# Substitutions in a nanobody modelled against a DUF2203 protein

The target was a DUF2203 domain-containing protein from an Actinomycetes bacterium.

Target sequence: MTDERLFTIAEANAELDELRGRLPRLREARQRLIDTSERITSAVEVDGGGVEGSDWFRAQESLKAELLWLADRGILLRDPETGLIDFPAERDGMRVFLCWQLGEDEVAWYHDEQTGFSGRKPV

Starting nanobody, numbered sequentially along the chain: QVQLQESGGGLVQAGGSLRLSCAASERTFSLYAMGWFRQAPGREREFLAQIRSSDGSTYYAESVKDRTTISRDNAKNTVYLEMNNLNADDTGIYFCAANTVPLGGLPNFFLYWGQGTQVTVSS

A model of the two together, with the target as the first chain:
């Protein structure tokens, strides 16, 4: 018995509408944490204040929520900037990944564990 | 969900060494990185070390790098922390942490945490 959820193409496609909403939010939250860390450093020098702490906290909670959502569903985020997603799957008895990137239509590609995105093949 | 269990804590004499283990309880297919933190009473949680699962690369906090080693057994999905030449300042609760996603720009952000194991250094 595998420890990992395996997706069919239909199951992976059923996740895409949710992912289209979540991945931009995840990207934004990550960027706000990066930006807020820079501003907090500057605020020590400029005396910028407590609003930054509240924004930092909200961004951290948002990022955590989106990452937990992915983890709970067994969906692998490979690149948070591009929204590159792998869905664990099985094809001809072999472990593969159904591959989708934010901005693409339906899940149309797969790759094995070794070749990754650059070696993906049509489903 | 990723569940993390630390072990190997307890009482250690000053000048001695600690050897902690952290095992993921079920699945680690999605793990990207694992790390160790500690927290002394009344102090902030302190980063110690991390290791990336894919290539085994390591990163250490400057304050402990000369006496600390993080390592991983990929077959067991377990990471280890060894720290030598202990002193009273090393007393605290040691936490294992893990991420399932590469988050570039946020190297100390960890999504999953163990409950911690107490290490007490006696003179």
């Amino acid at each position: 018995m595998t420890d990992e959820r395996l997706f069919t193409i239909a199951e992976a496609n059923a996740e895409l509408d949710e992912l289209r909403g979540r991945l931009p939010r995840l990207r934004e939250a990550r960027q706000r944490l990066i930006d807020t860390s820079e501003r907090i450093t500057s605020a020590v020098e400029v005396d910028g204040g407590g609003v930054e702490g509240s924004d930092w906290f909200r961004a951290q909670e948002s990022l955590k929520a989106e990452l937990l959502w992915l983890a709970d569903r067994g969906i692998l985020l490979r690149d948070p900037e591009t929204g590159l997603i792998d869905f664990p799957a099985e094809r001809d008895g072999m472990r593969v990944f159904l591959c989708w990137q934010l901005g693409e239509d339906e899940v149309a590609w797969y790759h094995d564990e070794q070749t990754g995105f650059s070696g993906r093949k049509p489903v | 969900q990723v569940q993390l269990q630390e072990s190997g804590g307890g009482l250690v004499q000053a000048g001695g060494s600690l050897r902690l283990s952290c095992a993921a309880s079920e699945r680690t297919f999605s793990l990207y990185a694992m790390g160790w933190f500690r927290q002394a009473p009344g102090r902030e949680r302190e980063f110690l070390a991390q290791i990336r699962s894919s290539d085994g690369s390591t990163y250490y906090a400057e304050s402990v790098k000369d006496r600390t080693t993080i390592s991983r057994d990929n077959a067991k999905n377990t990471v280890y922390l060894e720290m030598n030449n202990l002193n009273a300042d090393d007393t605290g609760i040691y936490f294992c942490a893990a991420n399932t996603v590469p988050l570039g720009g946020l190297p100390n952000f960890f999504l999953y945490w163990g409950q911690g194991t107490q290490v007490t250094v006696s003179s």

All structures and effects on binding here were computed by a prediction model, not measured.

## 1. Phe29Ile and Leu111Ser

The binder's Phe29, in CDR1, had no stable target contact, while its Leu111, in CDR3, packed against the target's Lys64, Leu67 and Leu68. The pair seemed to diminish predicted affinity sharply, so the starting design remained the reference. No reliable pose emerged. Serine is probably too small and polar to cover those leucines, though this candidate alone could not separate the substitutions.

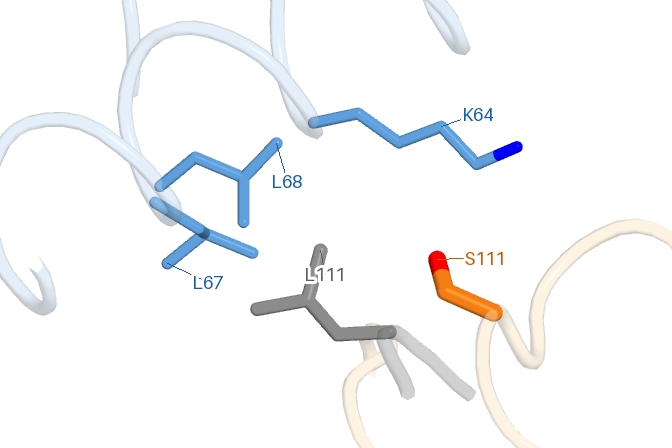
Leu111Ser beside Lys64, Leu67 and Leu68, with the old side chain gray, the new one orange and target residues blue. These views use one predicted model apiece and draw its polar contacts as dashes; the discussion ignores those that don't recur across predictions.

## 2. Phe29Ile

This candidate changed only the non-contacting Phe29. Against the reference, it was predicted to bind about the same, and it was not kept. Ile29 made no lasting contact either, which pointed to Leu111Ser as the likely cause of the previous loss.

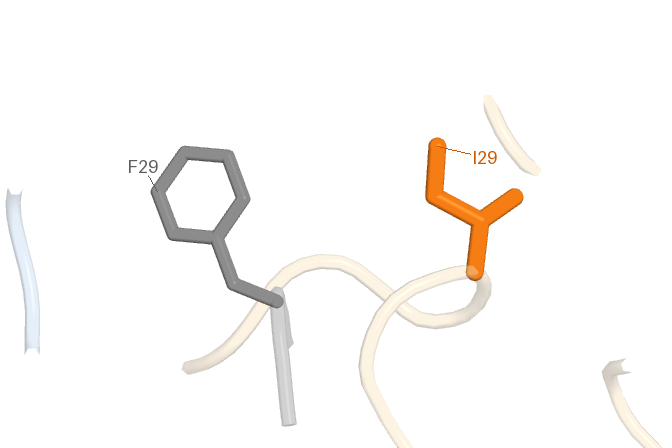
Phe29Ile, with the old binder laid onto the new pose and no target residue near enough to draw.

## 3. Arg27His and Leu111Phe

Arg27 in CDR1 had no steady contact, and Leu111 lay on the target's Lys64, Leu67 and Leu68. With both replaced, the computed verdict was severe impairment, and the reference stood. The model could not place this candidate confidently. Taken with the serine result, this suggested that position 111 needed leucine's shape as well as its hydrophobicity, although His27 may have contributed.

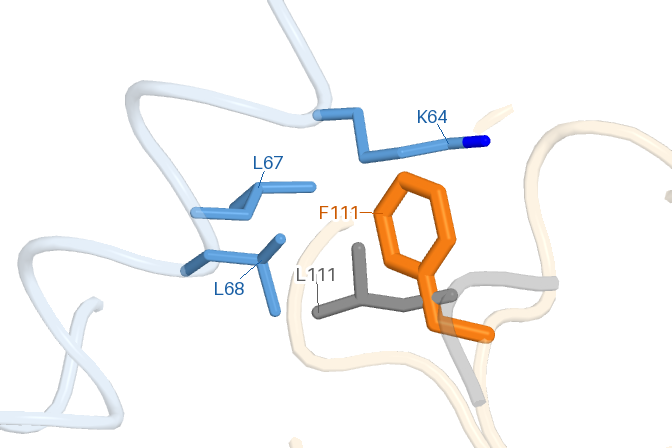
Leu111Phe beside the target's Lys64, Leu67 and Leu68.

## 4. Thr28Tyr, Phe29Ser and Val101Thr

Neither CDR1 residue engaged the target, whereas Val101 in CDR3 packed on its Leu67 and Leu77. The substitutions boosted predicted affinity, and this candidate became the reference. Thr101, similar in shape to valine, kept both contacts, and Tyr28 and Ser29 formed none. The binder's Arg27 came near the target's like-charged Arg95, hardly an advantage, so the contacts did not explain the gain.

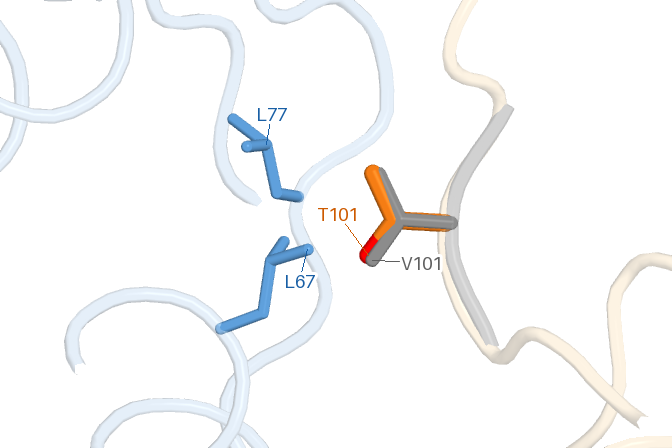
Val101Thr beside the target's Leu67 and Leu77.

## 5. Pro102Leu and Gly104Asn

In CDR3, Pro102 rested on the target's Arg78, and the backbone of Gly104 hydrogen-bonded to the target's Arg30. Modelled binding was diminished, and the pair was dropped. Asn104 kept the hydrogen bond, but Leu102 only grazed Arg78 and Pro80. The binder's Thr101, Leu111 and Tyr112 also lost their packing on Leu67, Lys64 and Leu68, respectively. Proline restricts a backbone and glycine permits unusual turns, so either replacement may have distorted the loop.

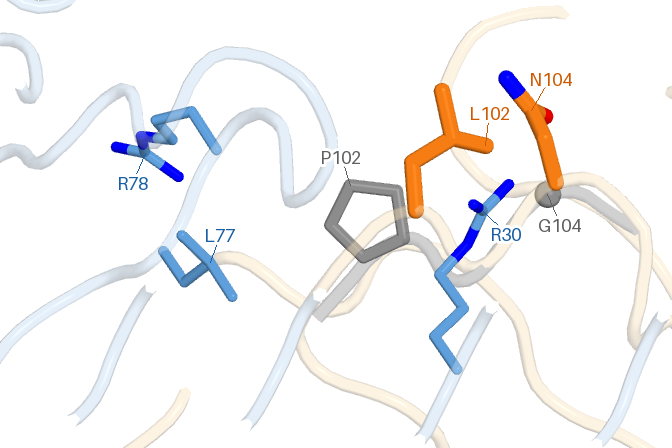
Pro102Leu and Gly104Asn with the target's Arg30, Leu77 and Arg78.

## 6. Asn99Asp and Thr101Val

Asn99 in CDR3 had no persistent contact, and Thr101 lay against the target's Leu67 and Leu77. The pair seemed to cut predicted affinity drastically and was discarded. No trustworthy pose was found. Since valine had been accommodated in the starting design, suspicion fell on the new charge at 99, perhaps through an effect on loop shape, but it was never tested alone.

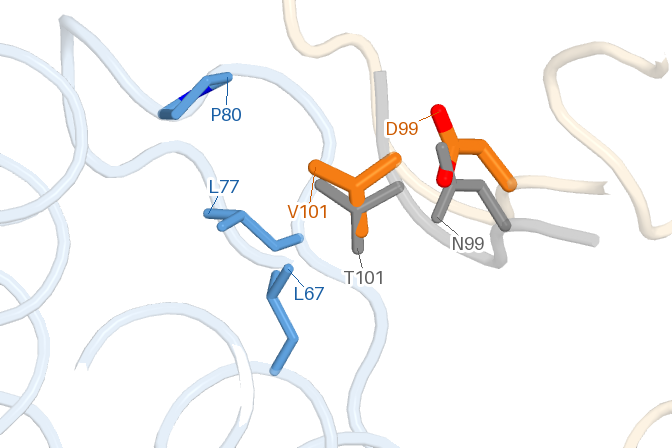
Thr101Val and Asn99Asp with the target's Leu67, Leu77 and Pro80.

## 7. Arg27Tyr and Ser30Arg

In CDR1, Arg27 touched the target's Thr2 and sat near its Arg95, while Ser30 had no steady partner. This candidate was predicted to bind tighter than the reference and replaced it. Tyr27 kept the Thr2 contact, and the binder's new Arg30 packed on the target's Glu4. Relief of charge repulsion and a positive side chain beside an acidic one could each have helped.

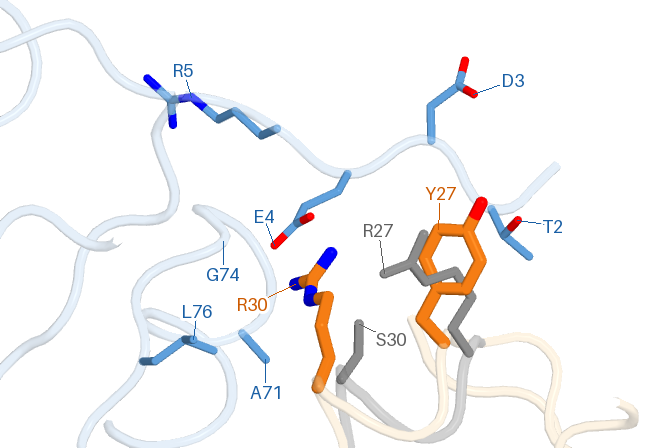
Arg27Tyr and Ser30Arg with target residues including Thr2, Asp3 and Glu4.

## 8. Tyr27Phe, Leu106Glu and Phe109Tyr

Tyr27 touched the target's Thr2. In CDR3, Leu106 packed on the target's Arg30, Leu33 and Ile34, and Phe109 on Leu33, Leu63, Lys64 and Leu67. The computed verdict was major impairment, leaving the reference unchanged.

The pose shifted, with Phe27 moving to the target's Met1, Glu106 losing steady contact, and Tyr109 packing and hydrogen-bonding with Gln60 instead. New backbone hydrogen bonds elsewhere evidently did not compensate. Making two hydrophobic anchors more polar probably pulled them off their patch, though no single substitution could be blamed.

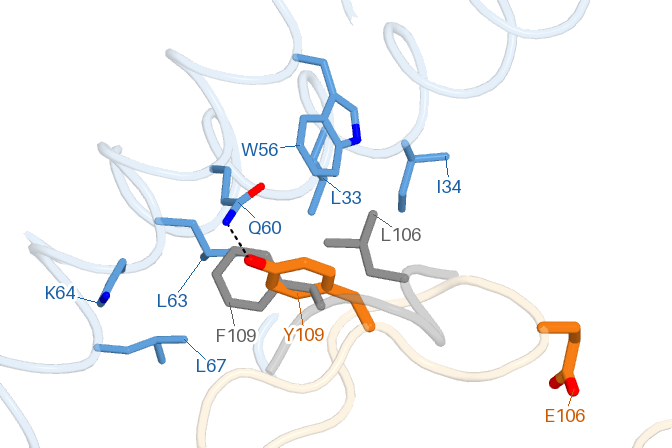
Phe109Tyr and Leu106Glu with target residues including Leu33, Ile34, Gln60 and Leu63.

## 9. Ser53Leu

Ser53 in CDR2 had no stable contact with the target. The substitution raised predicted affinity and was carried forward. Leu53 made no steady contact either. Elsewhere, the binder's Tyr27 gained the target's Asp3, Thr101 traded Leu67 for Pro80, and Phe109 lost Leu33. The benefit was presumably indirect, as these exchanges offered no clear explanation.

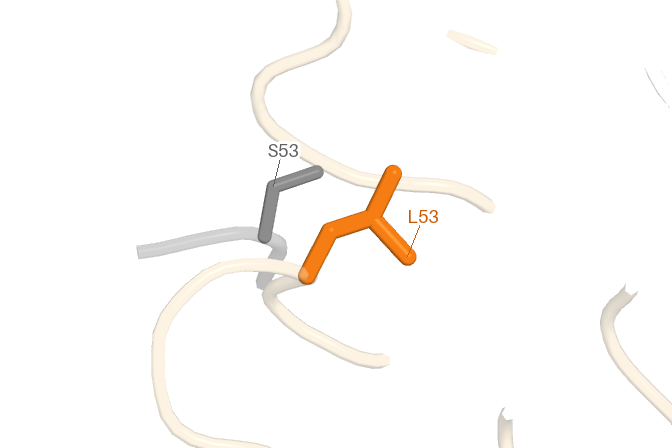
Ser53Leu, with no target residue near enough to draw.

## 10. Leu103Asp

Leu103 in CDR3 packed against the target's Leu67. Modelled binding was greatly diminished, and the reference stayed. Asp103 only brushed the target's Arg30, while the binder's Thr101 switched from Pro80 back to Leu67. Despite the nearby arginine, the site apparently needed a nonpolar side chain, since a carboxylate is costly to bury against leucine.

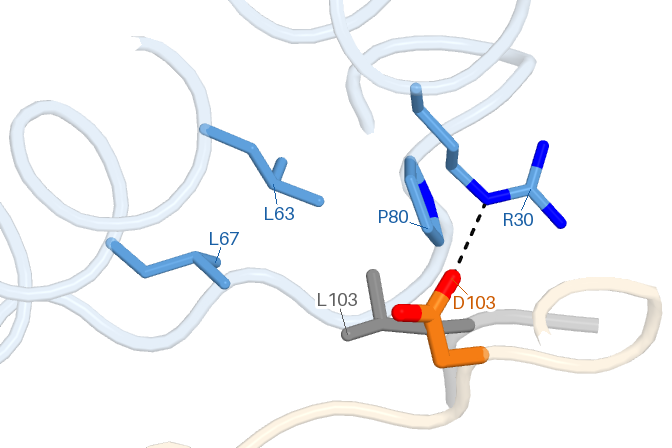
Leu103Asp with the target's Arg30, Leu63, Leu67 and Pro80.

## 11. Phe109Ile

Phe109 spanned the target's Leu63, Lys64 and Leu67. Isoleucine seemed to lower predicted affinity and was not adopted. It retained only the Lys64 contact. Hydrophobicity alone was apparently insufficient, because the shorter, branched side chain did not reach the leucines that the ring had covered.

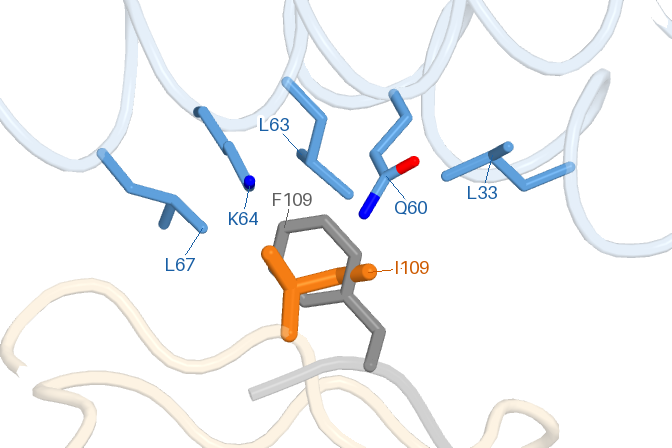
Phe109Ile with target residues including Leu63, Lys64 and Leu67.

## 12. Arg30Ile and Gly105Thr

In the reference, the binder's Arg30 hydrogen-bonded to the backbone of the target's Ala71 and packed on Leu76. Gly105 in CDR3 lightly touched the target's Arg30 and Ile34. The candidate was predicted to bind tighter and became the new reference.

Ile30 only skimmed Ala71 and Leu76, and Thr105 had no steady contact, but the pose shifted. The binder's Leu103 took over from Gly104 the backbone hydrogen bond to the target's Arg30, and gained packing on that arginine and Leu63. This better seating may have outweighed the contacts lost by Thr101 with Pro80 and by Leu106 with the same arginine. Which substitution drove it was unresolved.

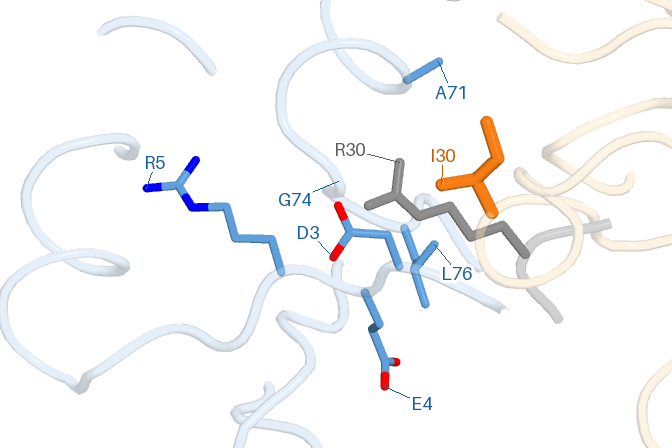
Arg30Ile in the binder, with target residues including Glu4, Ala71 and Leu76.

## 13. Leu103Met and Leu106Asp

Besides its backbone hydrogen bond, Leu103 now packed on the target's Arg30, Leu63, Leu67 and Pro80. Leu106 covered Leu33, Ile34 and Ser37. The computed verdict on replacing both was heavy impairment, and neither change was kept. No dependable pose resulted. Methionine is the milder change, so an acid at 106 was the likelier culprit, echoing Leu106Glu, although neither acid was tested alone.

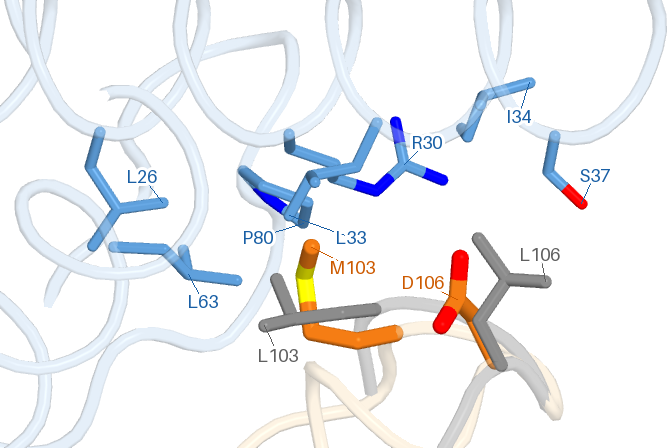
Leu103Met and Leu106Asp laid onto the reference pose, with target residues including Leu33, Ile34 and Leu63.

## 14. Thr101Ile

Thr101 packed on the target's Leu77 and hydrogen-bonded to its backbone. The substitution badly compromised predicted affinity and was rejected. Ile101 touched Leu67, Leu77 and Pro80, but the hydrogen bond was gone and the pose moved. The binder's Pro102 left Arg78, and Leu103 lost both Leu63 and its hydrogen bond to the target's Arg30. Since valine had fitted earlier, extra bulk may have mattered along with the missing hydroxyl.

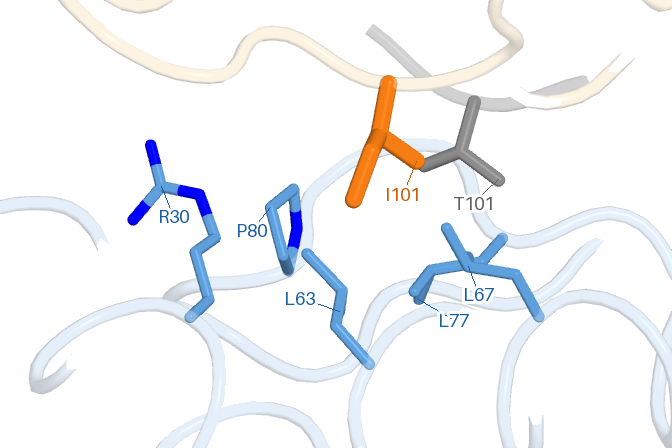
Thr101Ile with target residues including Leu67, Leu77 and Pro80.

## 15. Asn108Val

Asn108 in CDR3 lay against the target's Leu33 and hydrogen-bonded to Gln60. Modelled binding was strongly diminished, and the reference was retained. Val108 made no stable contact, and in the shifted pose Leu103 lost its packing on the target's Arg30, Leu63 and Pro80. The binder's Glu26 also approached the target's like-charged Asp3. The asparagine's amide had probably helped hold the loop in place.

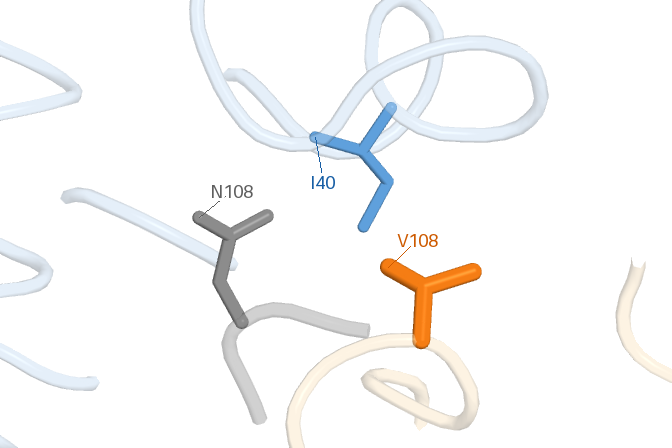
Asn108Val, with the old binder laid onto the new pose and the target's Ile40 drawn.

## What this target wants from a binder

Candidate 12 was the best overall, with a confidently modelled interface and far better predicted binding than the start. It carried Arg27Tyr, Thr28Tyr, Phe29Ser, Ser30Ile, Ser53Leu, Val101Thr and Gly105Thr.

Final sequence: QVQLQESGGGLVQAGGSLRLSCAASEYYSILYAMGWFRQAPGREREFLAQIRLSDGSTYYAESVKDRTTISRDNAKNTVYLEMNNLNADDTGIYFCAANTTPLGTLPNFFLYWGQGTQVTVSS

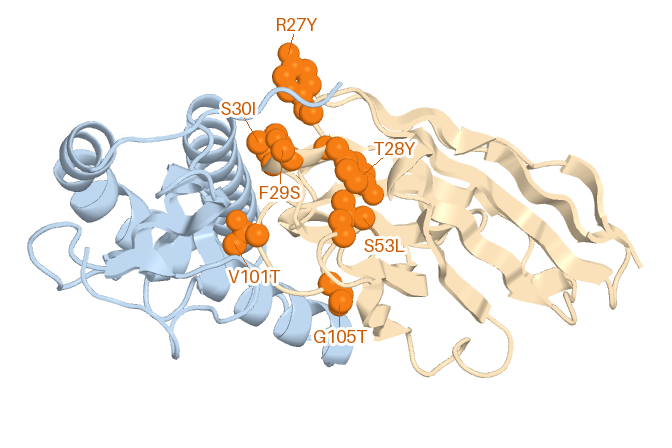
The final complex, with the target pale blue, the binder pale orange and side chains that differ from the start as orange spheres.

CDR3 carried the interface, and the predictions favored four hydrophobic anchors there. Leu103 sat among the target's Arg30, Leu63, Leu67 and Pro80, with its backbone bonded to that arginine. Leu106 covered Leu33, Ile34 and Ser37, the ring of Phe109 met the target's Arg30, Leu33, Ile34 and Leu63, and Leu111 lay on Leu67 and Leu68.

Around these anchors, the predictions favored a small threonine at binder position 101 bonding to the target's Leu77 backbone, proline at 102 against Arg78, and asparagine at 108 bonding to Gln60. They disfavored an acid at 103, isoleucine at 101 or 109, and valine at 108. On weaker evidence from combined substitutions, they also disfavored acids at 99 or 106 and replacement of Leu111. Every predicted gain left the four anchors intact and included a change in CDR1 or CDR2, where there appeared to be more room to experiment.